Recognition of Omp10 by a nanobody

The site considered here, on the outer membrane lipoprotein Omp10 of Rhizobiaceae, poses a problem of mixed chemistry. Its strands and loops present hydrophobic side chains among serines, threonines and charges of both signs. A binder must cover the nonpolar surface while compensating the polar groups for the water they lose.

The target sequence is: MKIKASLVLIAAASLSACVSSPQPTRVSAPAQPQGVEGTWVDPNGIVSSFQAGTFNTRSSDSNTLLASGTYTSLSPTLVEINMTSLVRKTQSRVNCALVNPSQLNCTQDSGAQFSLTRRS

The starting nanobody is: QWQLVESGGGLVQAGGSLRLSCTASGFTDDIFMMAWYRQTAGNEREWVAFIFVGGATNYAKSVKGRFTISRDNAKNTVYLQMNSLKPEDTAVYYCATFTISDYNRFYRHWGQGTPVTVSS

A model of the two together, with the target as the first chain:
Amino acid sequence: MKIKASLVLIAAASLSACVSSPQPTRVSAPAQPQGVEGTWVDPNGIVSSFQAGTFNTRSSDSNTLLASGTYTSLSPTLVEINMTSLVRKTQSRVNCALVNPSQLNCTQDSGAQFSLTRRS
Amino acid sequence: QWQLVESGGGLVQAGGSLRLSCTASGFTDDIFMMAWYRQTAGNEREWVAFIFVGGATNYAKSVKGRFTISRDNAKNTVYLQMNSLKPEDTAVYYCATFTISDYNRFYRHWGQGTPVTVSS
């Protein structure tokens, strides 16, 4: 049997472990959900919900699930939604801007625009 | 231009039956669900029943077991068979369609309504 024990000395110097990033801008205590989390409605009786990265759309009357997917925060006021319609079995992407605490303005990849209002 | 034409309303004695019809024409987006709603004076429209294009149905608790929604795809027509009618079923009944656009946006469309009066 050939023994191929080659001792390869890789001198890895150091390491400075001490690069601590500054904390991101002061983290406020989590008191109330902010941003897009919660439930949003439109004039067509369609309810959209955002919960912990999960997005769902339901009819408000029958509570029937119409679409599901995920969302990612691109900024404190902008989210990207990737969803699948359960009606068409097709995917779509929507970008929504939080204009104020109760209004989302959304744009689809087609350029089509619509608004959602936070359910009160 | 799209149309929803309801018919079959009228006056009936308590315990009687009526059959409502609604024909959809001229829609450019796909209709994936048709529904019946009803409205009494001074109140919001309430959902009664829906039927999906695949045939699945659901009913409001107040009408389950008494009302049956069905459809004829060849005629693009939905029906509401109302049995064991009660005075509290007195309302204007509205047909609705739910459509989905090419970019998976959902829209609801209303008919003009057909009055139903159930006398005691």

Residues are numbered sequentially along each chain, not by an antibody scheme. All structures and changes in binding are computed predictions, unconfirmed by measurement.

In the starting model, the binder's CDR3 reaches from target Asp42 and Asn44 to Val87 and Arg88. CDR1 also meets the latter pair, while CDR2 and the framework face target Asp61, Ser62 and Thr64. Each candidate is made from, and compared with, the best design so far, called the parent.

1. The predicted outcome of R105Y for engagement of the target is a large loss. In the parent, CDR3 Arg105 forms a salt bridge with target Asp42 and lies against Phe114. Tyrosine could offer an aromatic contact but has no positive charge, a likely reason why the candidate cannot be placed reliably on the target.

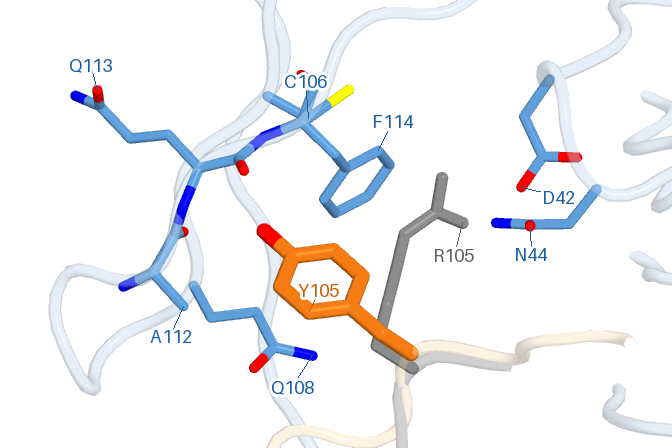
R105Y near target Asp42, Gln108 and Phe114, with the old side chain gray, the new one orange and target residues blue. Dashes in these pictures mark polar contacts in a single prediction; only those that persist from model to model count as bonds in the text.

2. When Y107T is introduced into the parent, predicted binding holds about steady. Tyr107 of CDR3 rests on target Asn44, which the smaller threonine only grazes. The ring's contact therefore seems to contribute little, and the parent is retained.

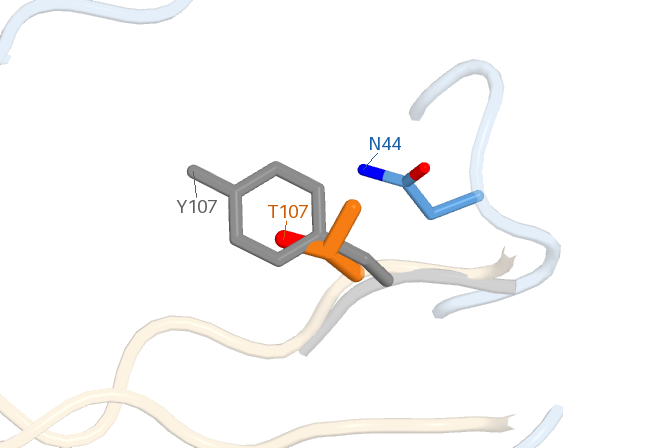
Y107T beside target Asn44.

3. Relative to the parent, modelled binding with I100G deteriorates sharply. CDR3 Ile100 lies against target Val87 and Arg88, and its backbone hydrogen-bonds to Arg88. With glycine, no dependable complex emerges. Removing the side chain probably costs both nonpolar contact and a restraint on the shape of the loop.

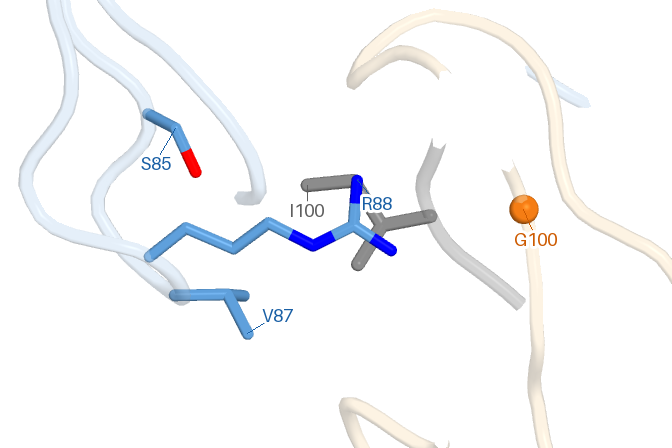
I100G with target Ser85, Val87 and Arg88.

4. For R105W, predicted binding is much lower. Tryptophan offers a broad surface in place of the CDR3 arginine's contact with target Phe114, yet the binding mode becomes uncertain. Like tyrosine, it cannot form the salt bridge to target Asp42, which suggests that aromatic bulk is no substitute for charge here.

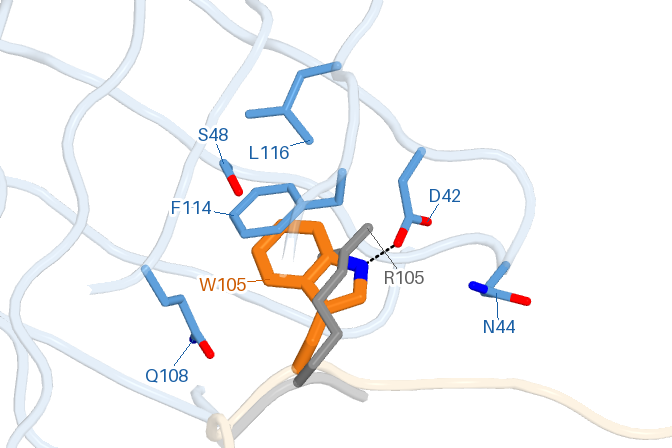
R105W among target Asp42, Gln108 and Phe114.

5. The computed outcome of N104Q is a large loss of binding. CDR3 Asn104 sits against target Ser85 and hydrogen-bonds to both the backbone and side chain of Thr90. Glutamine yields no trustworthy arrangement. It carries the same amide one methylene farther out, plausibly too far for bonds that depend on distance and angle.

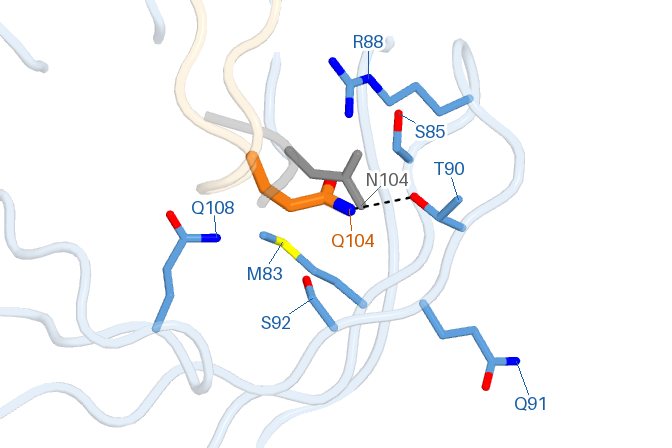
N104Q with target Ser85, Arg88, Thr90 and Ser92.

6. When D30W/F52N is introduced, predicted binding is essentially unchanged. In CDR1, Trp30 trades the salt bridge to target Arg88 for packing against Val87 and Arg88. In CDR2, Asn52 gives up the phenylalanine's contact with target Thr64 and finds no lasting partner. Binder Asn104 also gains a hydrogen bond to Arg88. The edits may be neutral or may offset each other, and neither is kept.

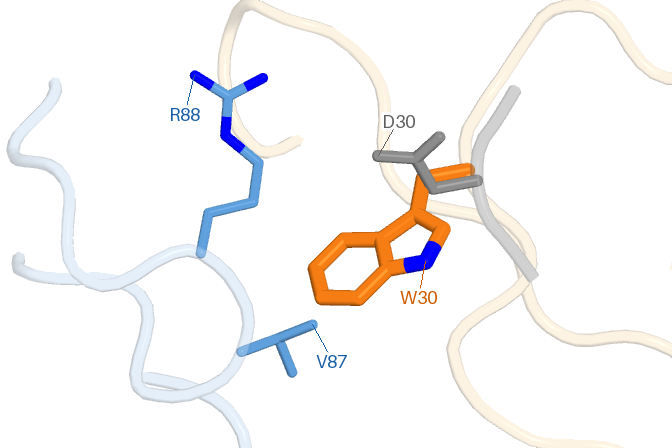
D30W beside target Val87 and Arg88.

7. Relative to the parent, modelled binding with F98N deteriorates greatly. CDR3 Phe98 only brushes target Asn44, so direct contacts do not explain why the candidate lacks a well-defined position on the target. The ring may support the binder's own loop in a way that a small polar amide cannot.

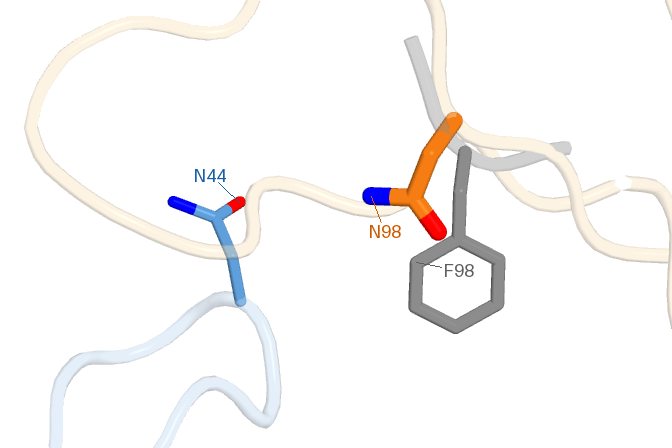
F98N laid onto the parent's pose, near target Asn44.

8. For R108K, computed binding is far lower. CDR3 Arg108 hydrogen-bonds to the backbone of target Pro43, lies along Asn44 and forms a salt bridge with Asp61, while its own backbone bonds to Asn44. Lysine keeps the charge but gives no reliable complex, suggesting that arginine's reach and flat, hydrogen-bonding guanidinium group matter.

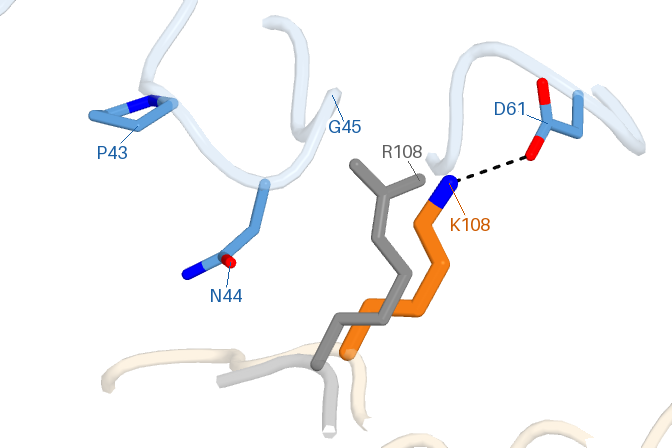
R108K with target Pro43, Asn44 and Asp61.

9. The predicted outcome of F106L is a large loss of engagement. CDR3 Phe106 covers a hydrophobic patch formed by target Ile46, Leu66 and Val87. Leucine is also nonpolar, but the model no longer seats the binder with any certainty. Hydrophobicity alone appears insufficient at this position.

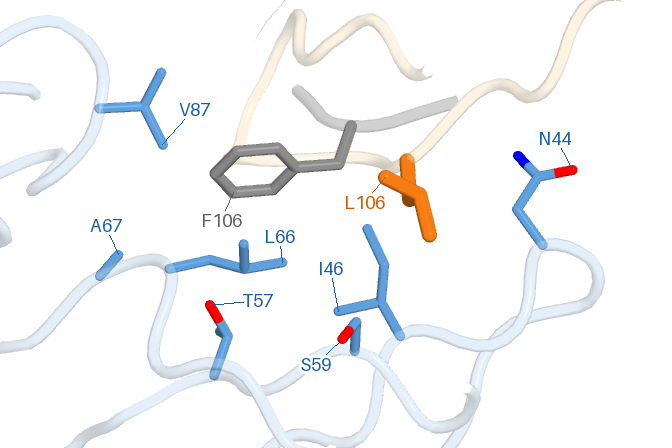
F106L facing target Ile46, Leu66 and Val87.

10. When F106V is introduced, predicted binding improves greatly, and this candidate becomes the parent. Val106 keeps the contact with target Ile46, gives up Leu66 and Val87, and gains a backbone hydrogen bond to Asn44. Target Arg88 gains a hydrogen bond with binder Asn104 and loses its salt bridge to binder Asp30. Since leucine fares badly, simply removing the ring cannot be the explanation. Valine's short, beta-branched shape may let the CDR3 backbone settle more favorably.

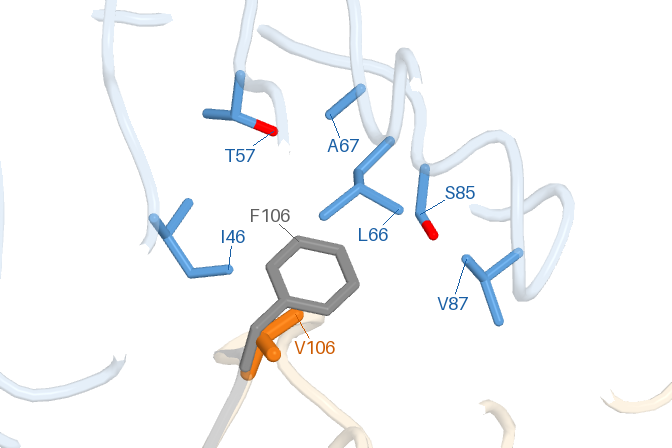
F106V facing target Ile46, Leu66 and Val87.

11. Relative to the new parent, modelled binding with I100L deteriorates severely. CDR3 Ile100 still rests against target Val87 and Arg88, whereas its isomer gives no credible placement. Size and hydrophobicity hardly change, so the position of the branch probably matters, for either packing or loop conformation.

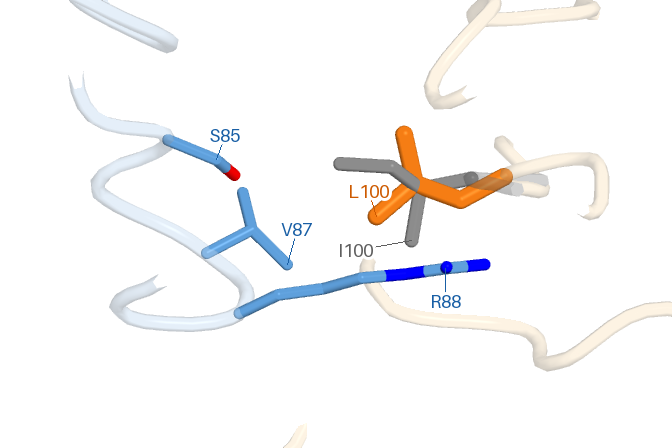
I100L with target Ser85, Val87 and Arg88.

12. For N58K/S101D, predicted binding is higher, and both edits are carried forward. In CDR2, Asn58 only skims target Ser62, while the longer lysine reaches Thr64 with a hydrogen bond. In CDR3, Asp101 preserves serine's backbone hydrogen bond to target Arg88 and may add electrostatic attraction, although no new salt bridge appears. Binder Phe50 also gains contact with target Asp61. Neither edit is tested alone, so the credit cannot be divided.

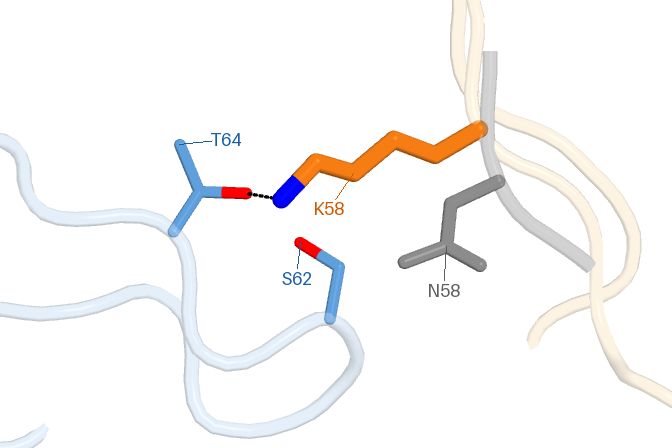
N58K beside target Ser62 and Thr64.

13. The computed outcome of R108N is a heavy loss of binding, with the complex left poorly defined. The parent's CDR3 arginine links target Pro43, Asn44 and Asp61. Asparagine can donate hydrogen bonds, but it is neutral and probably too short to span these partners.

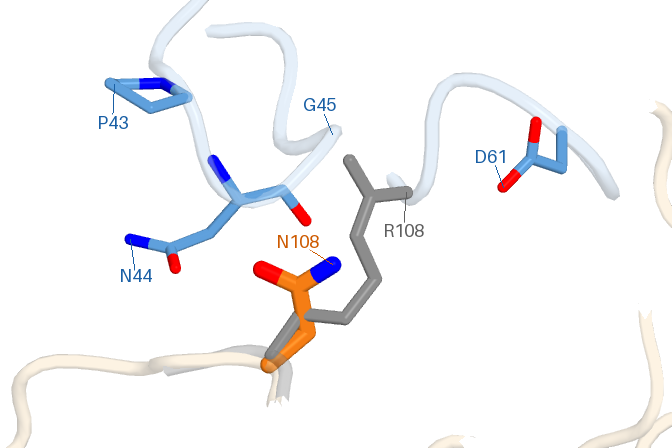
R108N laid onto the parent's pose, with target Pro43, Asn44 and Asp61.

14. When D102R/Y103H is introduced, predicted binding declines steeply. In the parent's CDR3, Asp102 forms a salt bridge with target Arg88, and Tyr103 lies over target Asp109 and Ser110. The candidate has no dependable bound geometry. Setting arginine against arginine may cause repulsion, and histidine offers a smaller ring, but either edit or both could be responsible.

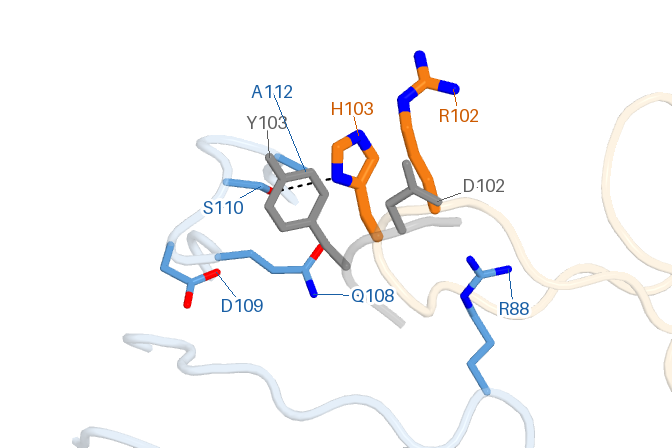
D102R/Y103H with target Arg88, Asp109 and Ser110.

15. Relative to the parent, modelled binding with F50T improves, and the edit is kept. CDR2 Phe50 presses on target Asp61 and Ser62, whereas threonine scarcely reaches Asp61. Elsewhere, binder Phe32 gains contact with target Leu66, and binder Arg108 loses its salt bridge to Asp61. The contacts alone do not clearly explain the gain, but a small polar residue may suit this polar loop better than a ring that screens it from water.

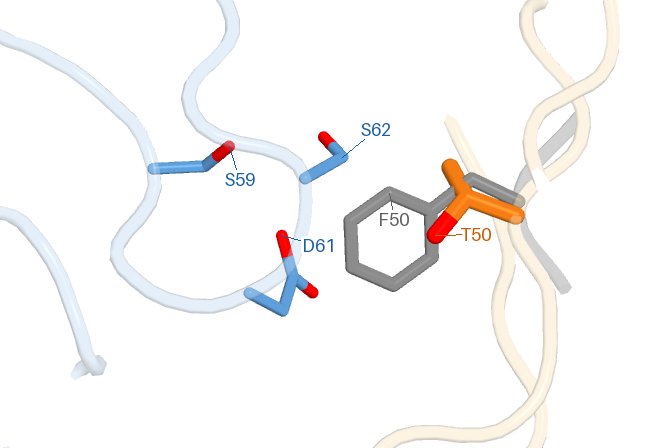
F50T near target Ser59, Asp61 and Ser62.

16. For R108L, predicted binding is much lower. Even without its salt bridge, the parent's CDR3 arginine bonds to the backbone of target Pro43 and keeps its contacts with Asn44. Leucine leaves the binder's position unresolved, plausibly because it has neither the reach nor the side-chain donors for this loop.

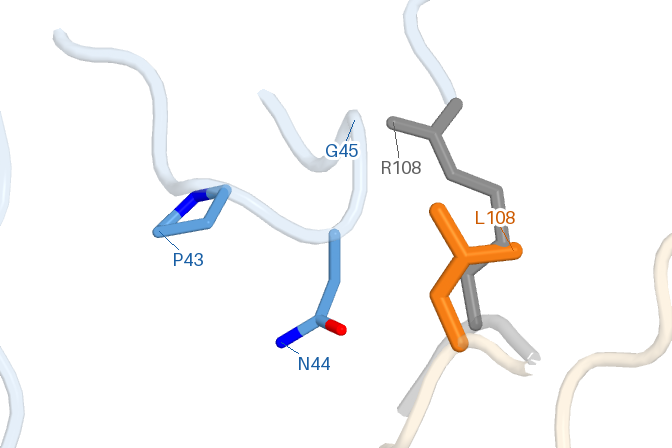
R108L laid onto the parent's pose, with target Pro43, Asn44 and Gly45.

17. The predicted outcome of D101Q/Y107R is a large loss of engagement. In the parent's CDR3, Asp101 bonds through its backbone to target Arg88, and Tyr107 makes only glancing contact with target Asn44 and Gln108. These contacts do little to explain why no convincing complex forms. The added net positive charge or an altered loop shape may be responsible, and the edits cannot be judged separately.

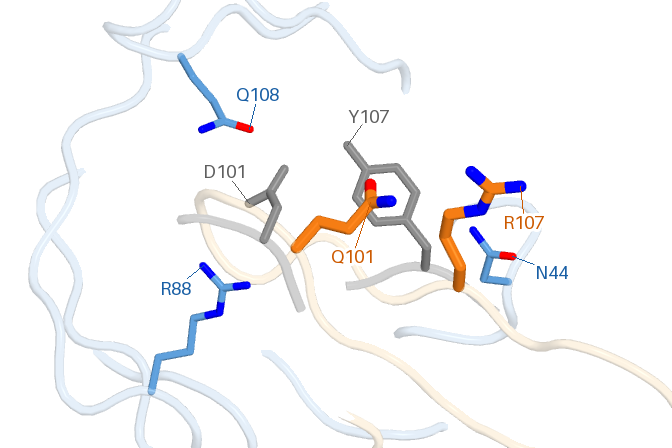
D101Q/Y107R with target Asn44, Arg88 and Gln108.

18. When I100K is introduced, computed binding declines sharply. The CDR3 isoleucine's packing against target Val87 and Arg88 gives way to an uncertain fit. Lysine would put a positive charge near Arg88, but the losses with glycine and leucine suggest that giving up isoleucine's shape is damaging in itself.

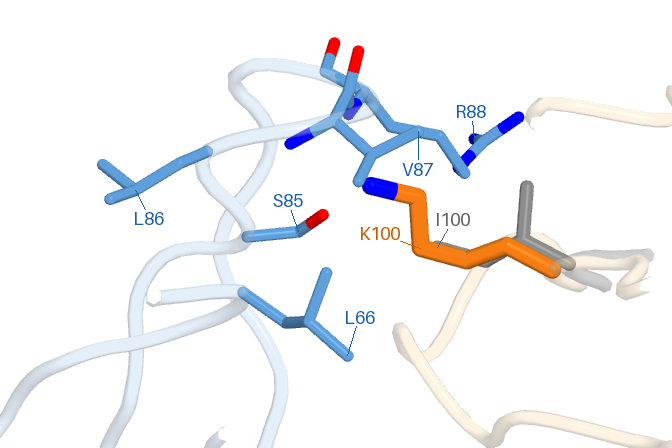
I100K laid onto the parent's pose, near target Leu66, Val87 and Arg88.

19. Relative to the parent, predicted binding with R108E deteriorates greatly, and no reliable binding mode remains. A carboxylate cannot replace the CDR3 arginine as a donor to the backbone of target Pro43, and it may repel that carbonyl oxygen. As with lysine, asparagine and leucine, the missing guanidinium is the likely cause.

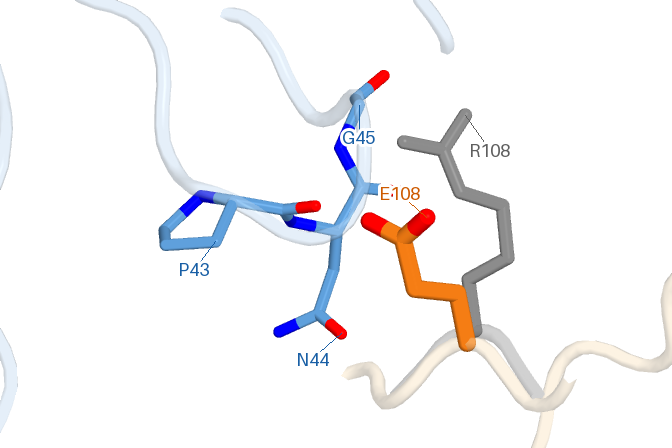
R108E laid onto the parent's pose, with target Pro43, Asn44 and Gly45.

The best design is candidate 15, which carries F50T/N58K/S101D/F106V. It is predicted to bind far better than the starting nanobody, and its interface is modelled with confidence.

Its sequence is: QWQLVESGGGLVQAGGSLRLSCTASGFTDDIFMMAWYRQTAGNEREWVATIFVGGATKYAKSVKGRFTISRDNAKNTVYLQMNSLKPEDTAVYYCATFTIDDYNRVYRHWGQGTPVTVSS

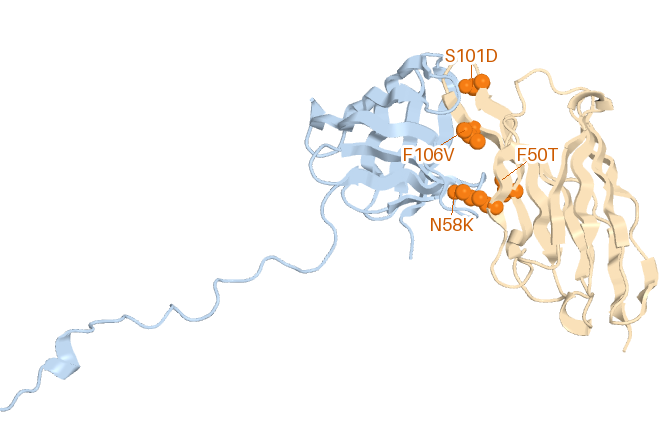
The whole final complex, with the target pale blue, the binder pale orange and the side chains of F50T/N58K/S101D/F106V as orange spheres.

The predictions favor an interface carried by a closely fitted CDR3. Toward target Val87 and Arg88, they favor isoleucine at binder position 100, accompanied by a backbone hydrogen bond from position 101 and a salt bridge from Asp102, although those two positions are varied only in paired edits. Binder position 104 suits a short amide among target Ser85, Arg88, Thr90 and Ser92. Position 105 suits arginine, which pairs with target Asp42 and lies against Gln108 and Phe114. At binder position 106, compact valine against target Ile46 is preferred to phenylalanine or leucine. At 108, arginine far outperforms every replacement tried, apparently through its fit to target Pro43 and Asn44.

Around this core, binder Phe32 covers target Leu66 and Val87, and framework Tyr37 and Trp47 meet target Asp61. Facing the polar loop from target Asp61 to Thr64, the predictions favor a small threonine at binder position 50, and lysine at 58 when introduced together with Asp101. Binder positions 30, 52 and 107 appear more tolerant, at least toward D30W/F52N and Y107T.

The predictions weigh against aromatic replacements for binder Arg105, a longer amide at 104, a small polar residue in place of Phe98, and the paired edits that make CDR3 more positive. They also caution against assuming that similar residues are interchangeable: I100L, N104Q and R108K each preserve chemical class, and each brings a large predicted loss of binding.